The target was an ester cyclase, or possibly one domain of it. Its binding site combined a glycine-rich stretch of strand and loop with a hydrophobic patch formed by helix and loop residues.

Target sequence: MTATEKNKAVTRRFWEEVFNGRELSLIDELFTTDWVYHGVGGQKIYGLKGLKQFLTDYYTAFPDIQVKVENLIAEGDKVVSHVISHGTHKGELMGIAPTGKQVTVPVICISRFEGDKIVEDWEIIDLFGMLQQLDVIPSPGQK

Starting nanobody sequence: DVQLVESGGGLVQPGGSLRLSCAASESNDGFAVYAWYRQGPGEQRELVAVIDVVGSTSYADSVKGRFTISRDNAKNMVYLLMSNLRPEDTAVYYCNRLLPGPWGQGTQVTVSS

Folding the sequences together gives this model.
């Protein structure tokens, strides 16, 4: 009903229908065409073709990837997503050949809205935790 | 579009040292995570060292104690100091942000006995 409630609903549709459901055609409905992403390692992605490719690359690396939405917090034109991702590493990711390992990775994402669509995202993941679970860097104490 | 250019490779004898450099074409906000990778002949590219936004480092077991990754954000530079080099360290070395994206040409390190 409120703007923040509507923004949280759009964000939940992204995670559940687009990300988990693989319904990439819905991206055009939920995001603006001038969408910008700021992510892991200083990555920048522009536009919805870039978003679709970004998701496709992750599905190639983790064909079974799913997220659980732990919390959505909205204020003003922003929604914060706290999600937990789970997947099995079966394709190349970040220059790392498939390891076959399962990973659980917490993610925080801030989505900024323009009208009823997402126009900008900032994302942080537990990157070192992921690399440790993939066994490509040592766990703490193994240095 | 940020480009990363590796340099500093060369031919070195076992036990020698080299310092590799990675120059970014643009500055960034200091939140990037950088890594060095290497690819030996006929081998898959492997992660060698990682440095995060606050300067914390981690290393593959094969190079632990011999290699040191560092960064200079003011100059948009990342370094890999390689000490006590061995023939198995022979590879093309690449730097990248921990991202999907294009690889540079790399810099060849050859350790010949």
């Amino acid at each position: 009903m409120t703007a923040t409630e509507k923004n949280k609903a759009v964000t939940r549709r992204f995670w559940e229908e687009v990300f988990n459901g693989r319904e990439l055609s819905l991206i055009d409905e939920l995001f603006t065409t001038d969408w910008v992403y700021h992510g892991v390692g200083g990555q920048k992605i522009y536009g919805l073709k870039g978003l679709k490719q970004f998701l496709t690359d992750y599905y190639t690396a983790f064909p079974d990837i799913q997220v659980k939405v732990e919390n959505l917090i909205a204020e003003g034109d922003k929604v914060v997503s706290h999600v937990i991702s789970h997947g099995t590493h079966k394709g190349e990711l970040m220059g790392i050949a498939p390891t076959g390992k399962q990973v659980t990775v917490p993610v925080i994402c801030i989505s900024r809205f323009e009208g009823d669509k997402i126009v900008e995202d900032w994302e942080i993941i537990d990157l070192f935790g992921m690399l440790q679970q993939l066994d490509v860097i040592p766990s703490p104490g193994q240095k | 579009d940020v480009q990363l250019v590796e340099s500093g490779g060369g031919l070195v004898q076992p036990g020698g040292s080299l310092r590799l450099s990675c120059a970014a074409s643009e500055s960034n906000d200091g939140f990037a995570v950088y890594a060095w990778y290497r690819q030996g002949p006929g081998e898959q590219r492997e992660l060698v060292a990682v440095i995060d936004v606050v300067g914390s480092t981690s290393y593959a077991d094969s190079v632990k104690g011999r290699f040191t990754i560092s960064r200079d954000n003011a100059k948009n530079m990342v370094y890999l100091l390689m000490s006590n080099l061995r023939p198995e360290d022979t590879a093309v070395y690449y730097c990248n942000r921990l991202l999907p994206g294009p690889w540079g040409q790399g810099t060849q390190v050859t350790v010949s006995s």

Nothing here was measured; every structure and outcome was computed. Residues were numbered sequentially along each chain, not by an antibody scheme. Initially, CDR3 lay against target G41 to Q43, CDR1 and CDR3 met target L127, CDR2 covered target F128 and I137, and the framework reached target M94 and G95.

The first mutant, V33T/L99Y, replaced a CDR1 valine touching target L127 and a CDR3 leucine touching target G41 and Q43. The predicted verdict was improved binding, making it the running best. T33 formed a backbone-to-backbone hydrogen bond with target G41, while Y99 hydrogen-bonded to target Y58 and contacted target V40, Q43, L93 and M94. Either mutation could have supplied the gain.

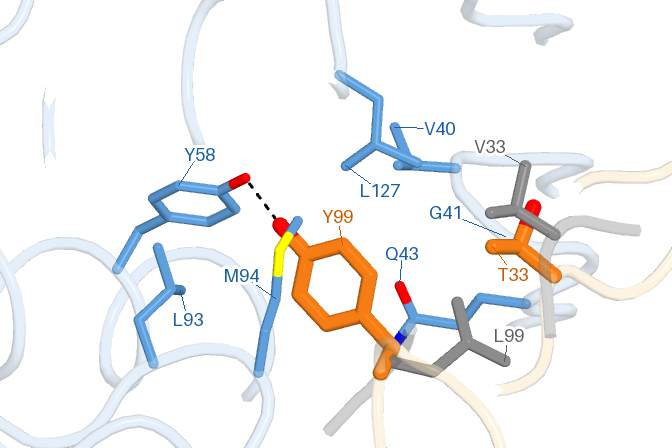
V33T/L99Y near target G41, Q43 and Y58, with old side chains gray, new ones orange and target residues blue. Throughout, dashed lines are the polar contacts of just the one model drawn; the text goes by what most predictions agree on, which may be fewer bonds.

L98Y altered a CDR3 leucine resting on target M94 and L127. Following this mutation, the complex was predicted to be far less stable. The binder could not be placed reliably; perhaps the bulky, polar-tipped ring suited this hydrophobic spot poorly.

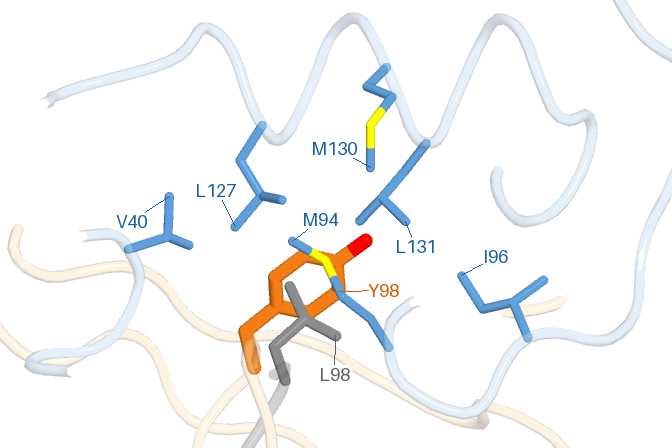
L98Y near target M94, L127 and L131.

L98Y/Y99F/P100L changed the same leucine, the tyrosine bonded to target Y58, and a proline against target M94. In silico, it lowered affinity greatly. No dependable binding mode emerged, and L98Y alone may have sufficed for the loss.

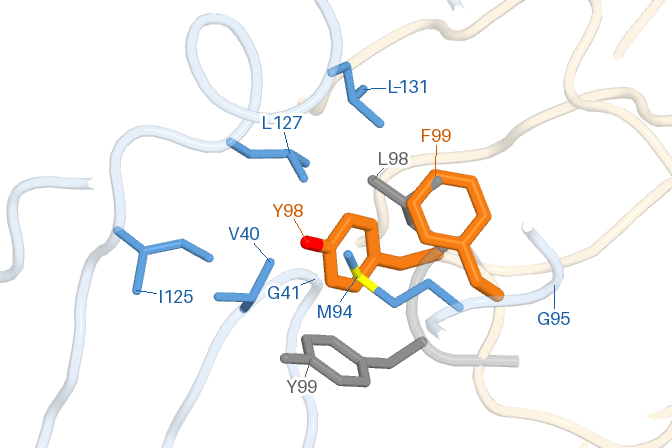
L98Y and Y99F near target V40, M94 and L127.

L98I offered target M94 and L127 an isomer of the leucine. Binding was expected to be stronger than the running best's, and the mutation was kept. I98 held both contacts, and framework Y37 regained its packing against target M94. Branching nearer the backbone probably improved the fit without sacrificing hydrophobicity.

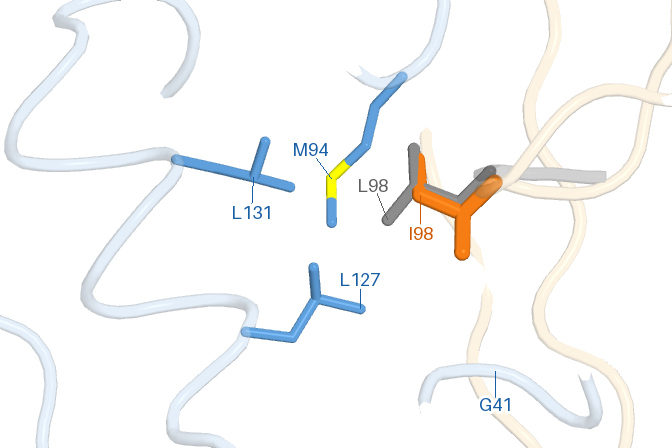
L98I near target M94 and L127.

Y99M/P100I replaced the tyrosine, now modelled against target Q43 and F54, and the proline on target M94. Once both were introduced, the nanobody became a much weaker predicted binder. M99 reached target V40, Q43, Y58 and M94, but I100 left M94 and only grazed the target. Losing proline's rigidity may have loosened CDR3, although this was not isolated.

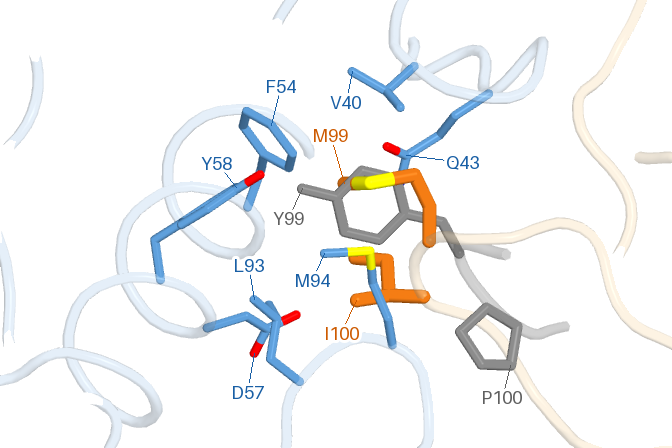
Y99M/P100I near target Q43, F54 and M94.

Y59I changed a CDR2 tyrosine that brushed target I137 and P138. The computed verdict was essentially unchanged binding, and it was not retained. I59 merely skimmed target P138, suggesting a peripheral position.

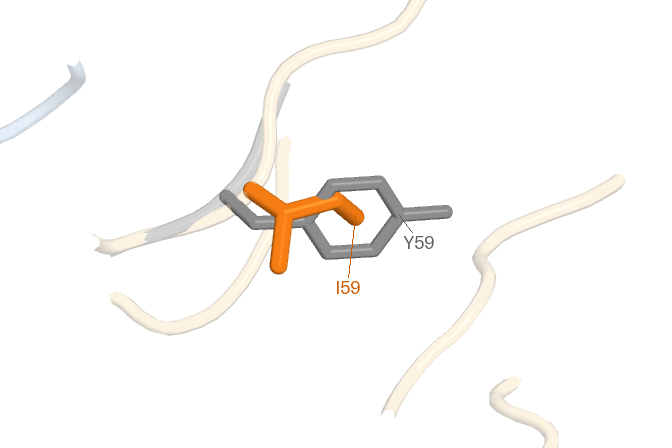
Y59I, with no target residue close enough to be drawn.

S58G removed a CDR2 side chain lying against target I137. In silico, it raised affinity and was carried forward. G58 made only faint contact with target F128 and I137, so the contacts did not explain the gain. Glycine may have relaxed the backbone or spared a hydroxyl an unfavorable hydrophobic setting.

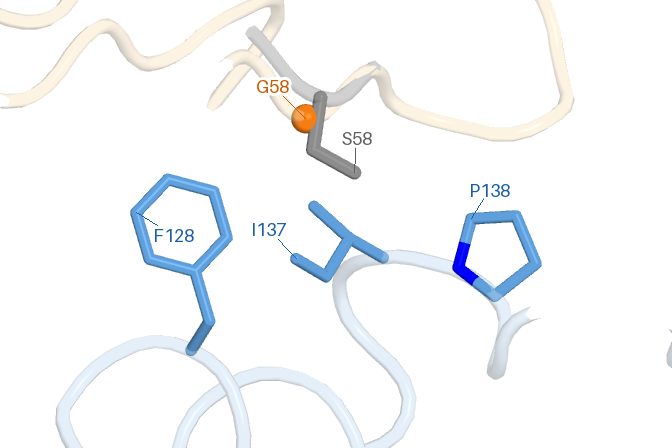
S58G near target F128, I137 and P138.

G58L/Y99S replaced that lightly engaged glycine and the tyrosine, then touching target Q43. For this mutant, binding was expected to be weaker than the running best's. Yet L58 packed against target F128 and I137, S99 hydrogen-bonded to the backbone of target V40, and the framework gained contacts. These additions left the loss unexplained.

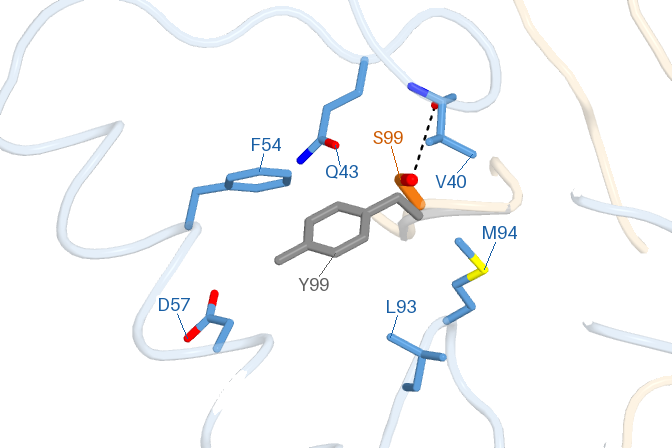
Y99S near target V40 and Q43.

Y59I/Y99Q exchanged two tyrosines, one skirting target V136 to P138 and the other on target Q43. Following these mutations, the modelled complex was about equally stable, and the running best stood. I59 stayed marginal, while Q99 hydrogen-bonded to target Q43 and Y58. Such bonds may only have repaid the cost of stripping water from the amide.

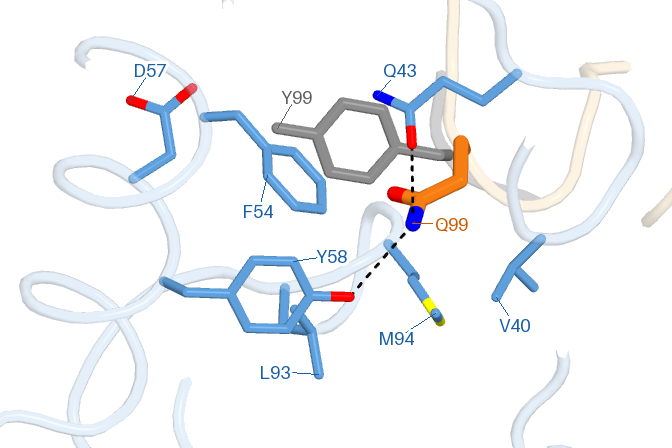
Y99Q near target V40, Q43 and Y58.

I98F put an aromatic ring where isoleucine met target M94 and L127. With it, the nanobody became a weaker predicted binder. F98 additionally reached target I96 and L131, but binder Y37 lost its packing on target M94, suggesting that the ring disturbed the neighboring fit.

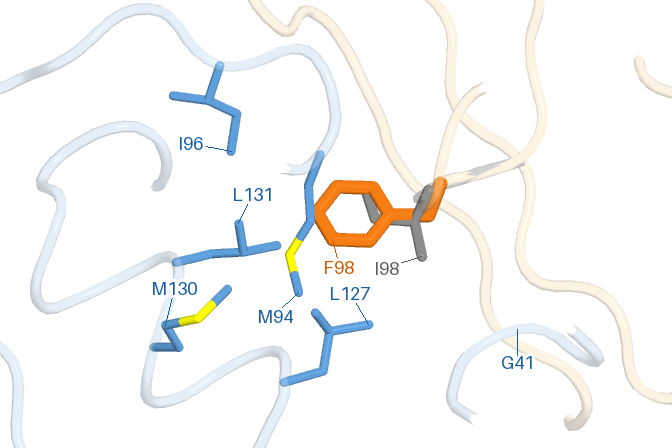
I98F near target M94, I96, L127 and L131.

T57V swapped a hydroxyl for a methyl in a CDR2 residue at the fringe of target F128. The predicted verdict was little change in binding, and threonine stayed. V57 remained equally peripheral, probably burying too little surface to benefit.

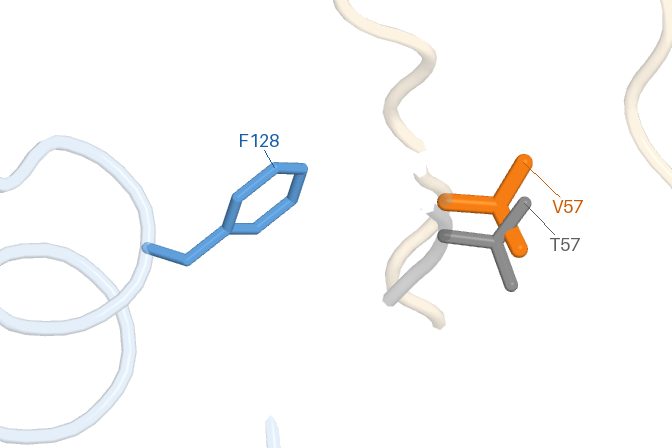
T57V near target F128.

D52E lengthened a CDR2 acid resting on target F128. Afterwards, the computed complex was about as stable as before, and aspartate was retained. E52 kept the same contact and charge, so the extra methylene apparently added little.

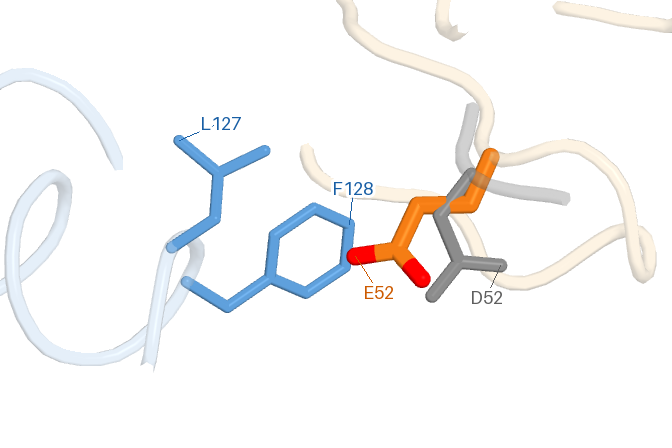
D52E near target L127 and F128.

Y59T shrank the tyrosine bordering target V136 to P138. In silico, it left affinity about the same and was not adopted. T59 lightly touched target I137 and P138, again implying that the ring was dispensable.

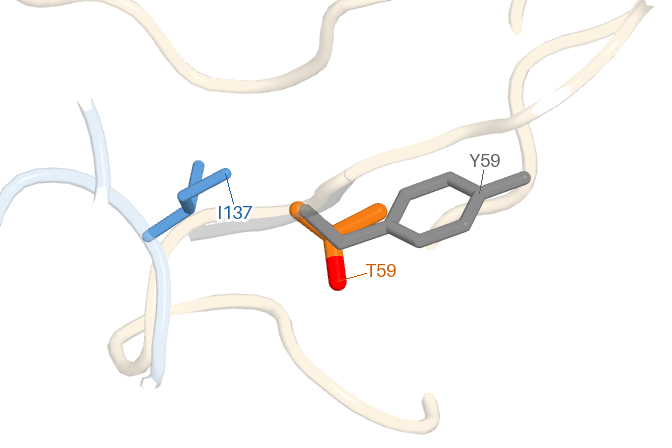
Y59T near target I137.

A32Q/S56K/Y99T changed a CDR1 alanine grazing target G41 and G42, a CDR2 serine on target F128, and the tyrosine on target Q43. Binding was expected to surpass the running best's, and all three were kept. Q32 hydrogen-bonded to the backbone of target G42, K56 lay against target F128, and T99 contacted target V40 and Q43. Glutamine's reach toward an exposed backbone and lysine's long chain beside an aromatic ring were plausible contributors, but no mutation was tested alone.

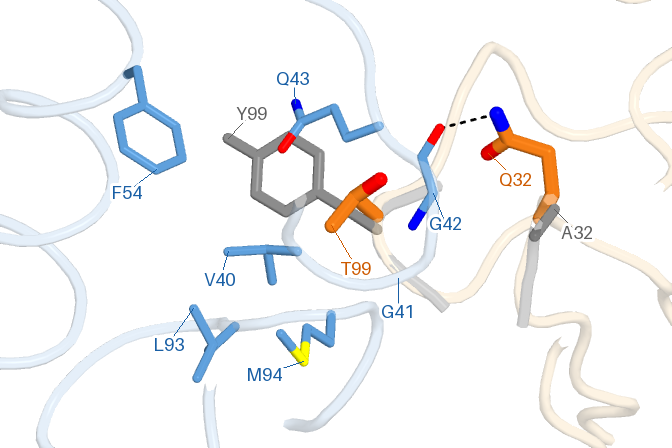
A32Q and Y99T near target V40, G42 and Q43.

I98L restored the original leucine where isoleucine touched target M94 and L127. Once it was introduced, the nanobody became a weaker binder in the model. Both contacts survived, but binder T33 lost its hydrogen bond to target G41, and binder Y37 and T99 lost packing on target M94 and V40, respectively. Isoleucine's shape thus seemed to seat the surrounding residues.

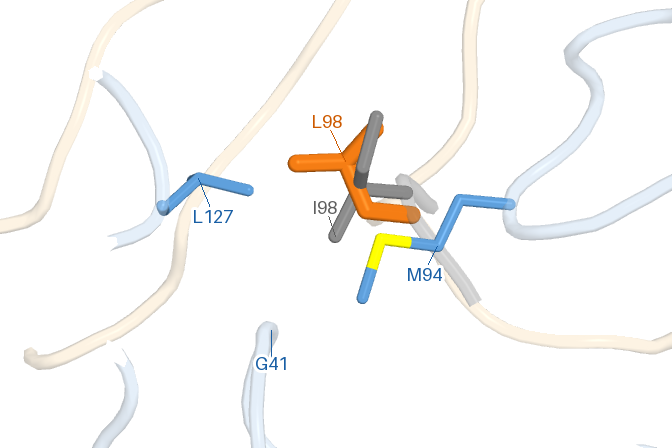
I98L near target G41, M94 and L127.

I98T made the same residue on target M94 and L127 smaller and polar. The predicted verdict was sharply reduced binding. T98 kept only target M94, binder Q32 lost its bond to target G42, and binder T99 and P100 lost packing contacts. Branching apparently could not substitute for hydrophobic bulk.

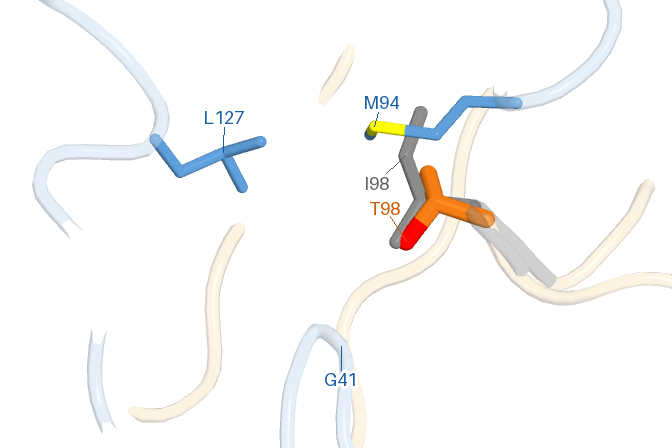
I98T near target G41, M94 and L127.

V50N/T99I replaced a CDR2 valine on target F128 and the threonine on target V40 and Q43. Following these mutations, the complex was predicted to be far less stable, and its geometry was too uncertain to assign contacts. A polar amide against target F128 was a plausible cause, though T99I could not be excluded.

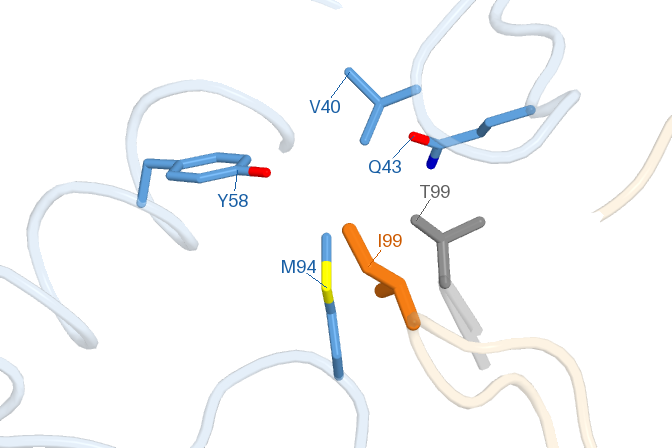
T99I, laid onto the earlier design's pose, near target V40, Q43, Y58 and M94.

The best design overall carried A32Q/V33T/S56K/S58G/L98I/L99T. Its interface was modelled with confidence, and it was predicted to bind far better than the starting nanobody.

Final sequence: DVQLVESGGGLVQPGGSLRLSCAASESNDGFQTYAWYRQGPGEQRELVAVIDVVGKTGYADSVKGRFTISRDNAKNMVYLLMSNLRPEDTAVYYCNRITPGPWGQGTQVTVSS

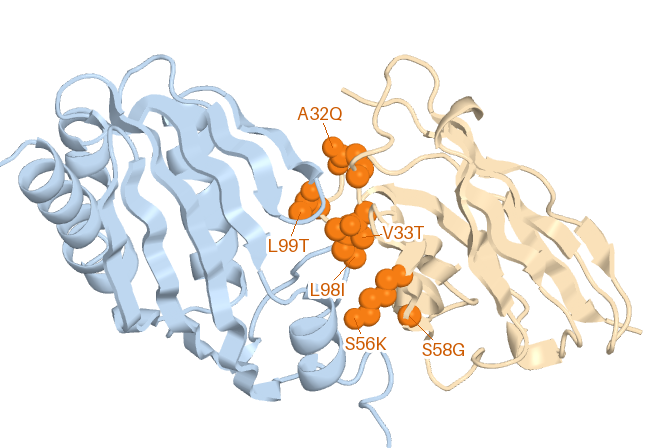
The final complex, with the target pale blue, the binder pale orange and side chains that differ from the start as orange spheres.

Taken together, the predictions favored a medium-sized hydrophobic residue at binder position 98, against target M94 and L127. Isoleucine outperformed leucine and phenylalanine, while tyrosine and threonine were especially costly. Binder P100, Y37 and W103 completed the packing around target M94 and G95. The favored design also hydrogen-bonded to the exposed backbone of target G41 and G42 through binder T33 and Q32, and surrounded target F128 with binder V50, D52 and K56, with glycine preferred to serine at position 58. Binder position 99 accommodated tyrosine, glutamine or threonine beside target Q43, always in combination with other mutations, whereas positions 57 and 59 were indifferent to the changes tried. The predictions argued against aromatic or polar residues at position 98, more tentatively against replacing P100 or making V50 polar, and against treating added contacts as evidence of a better fit.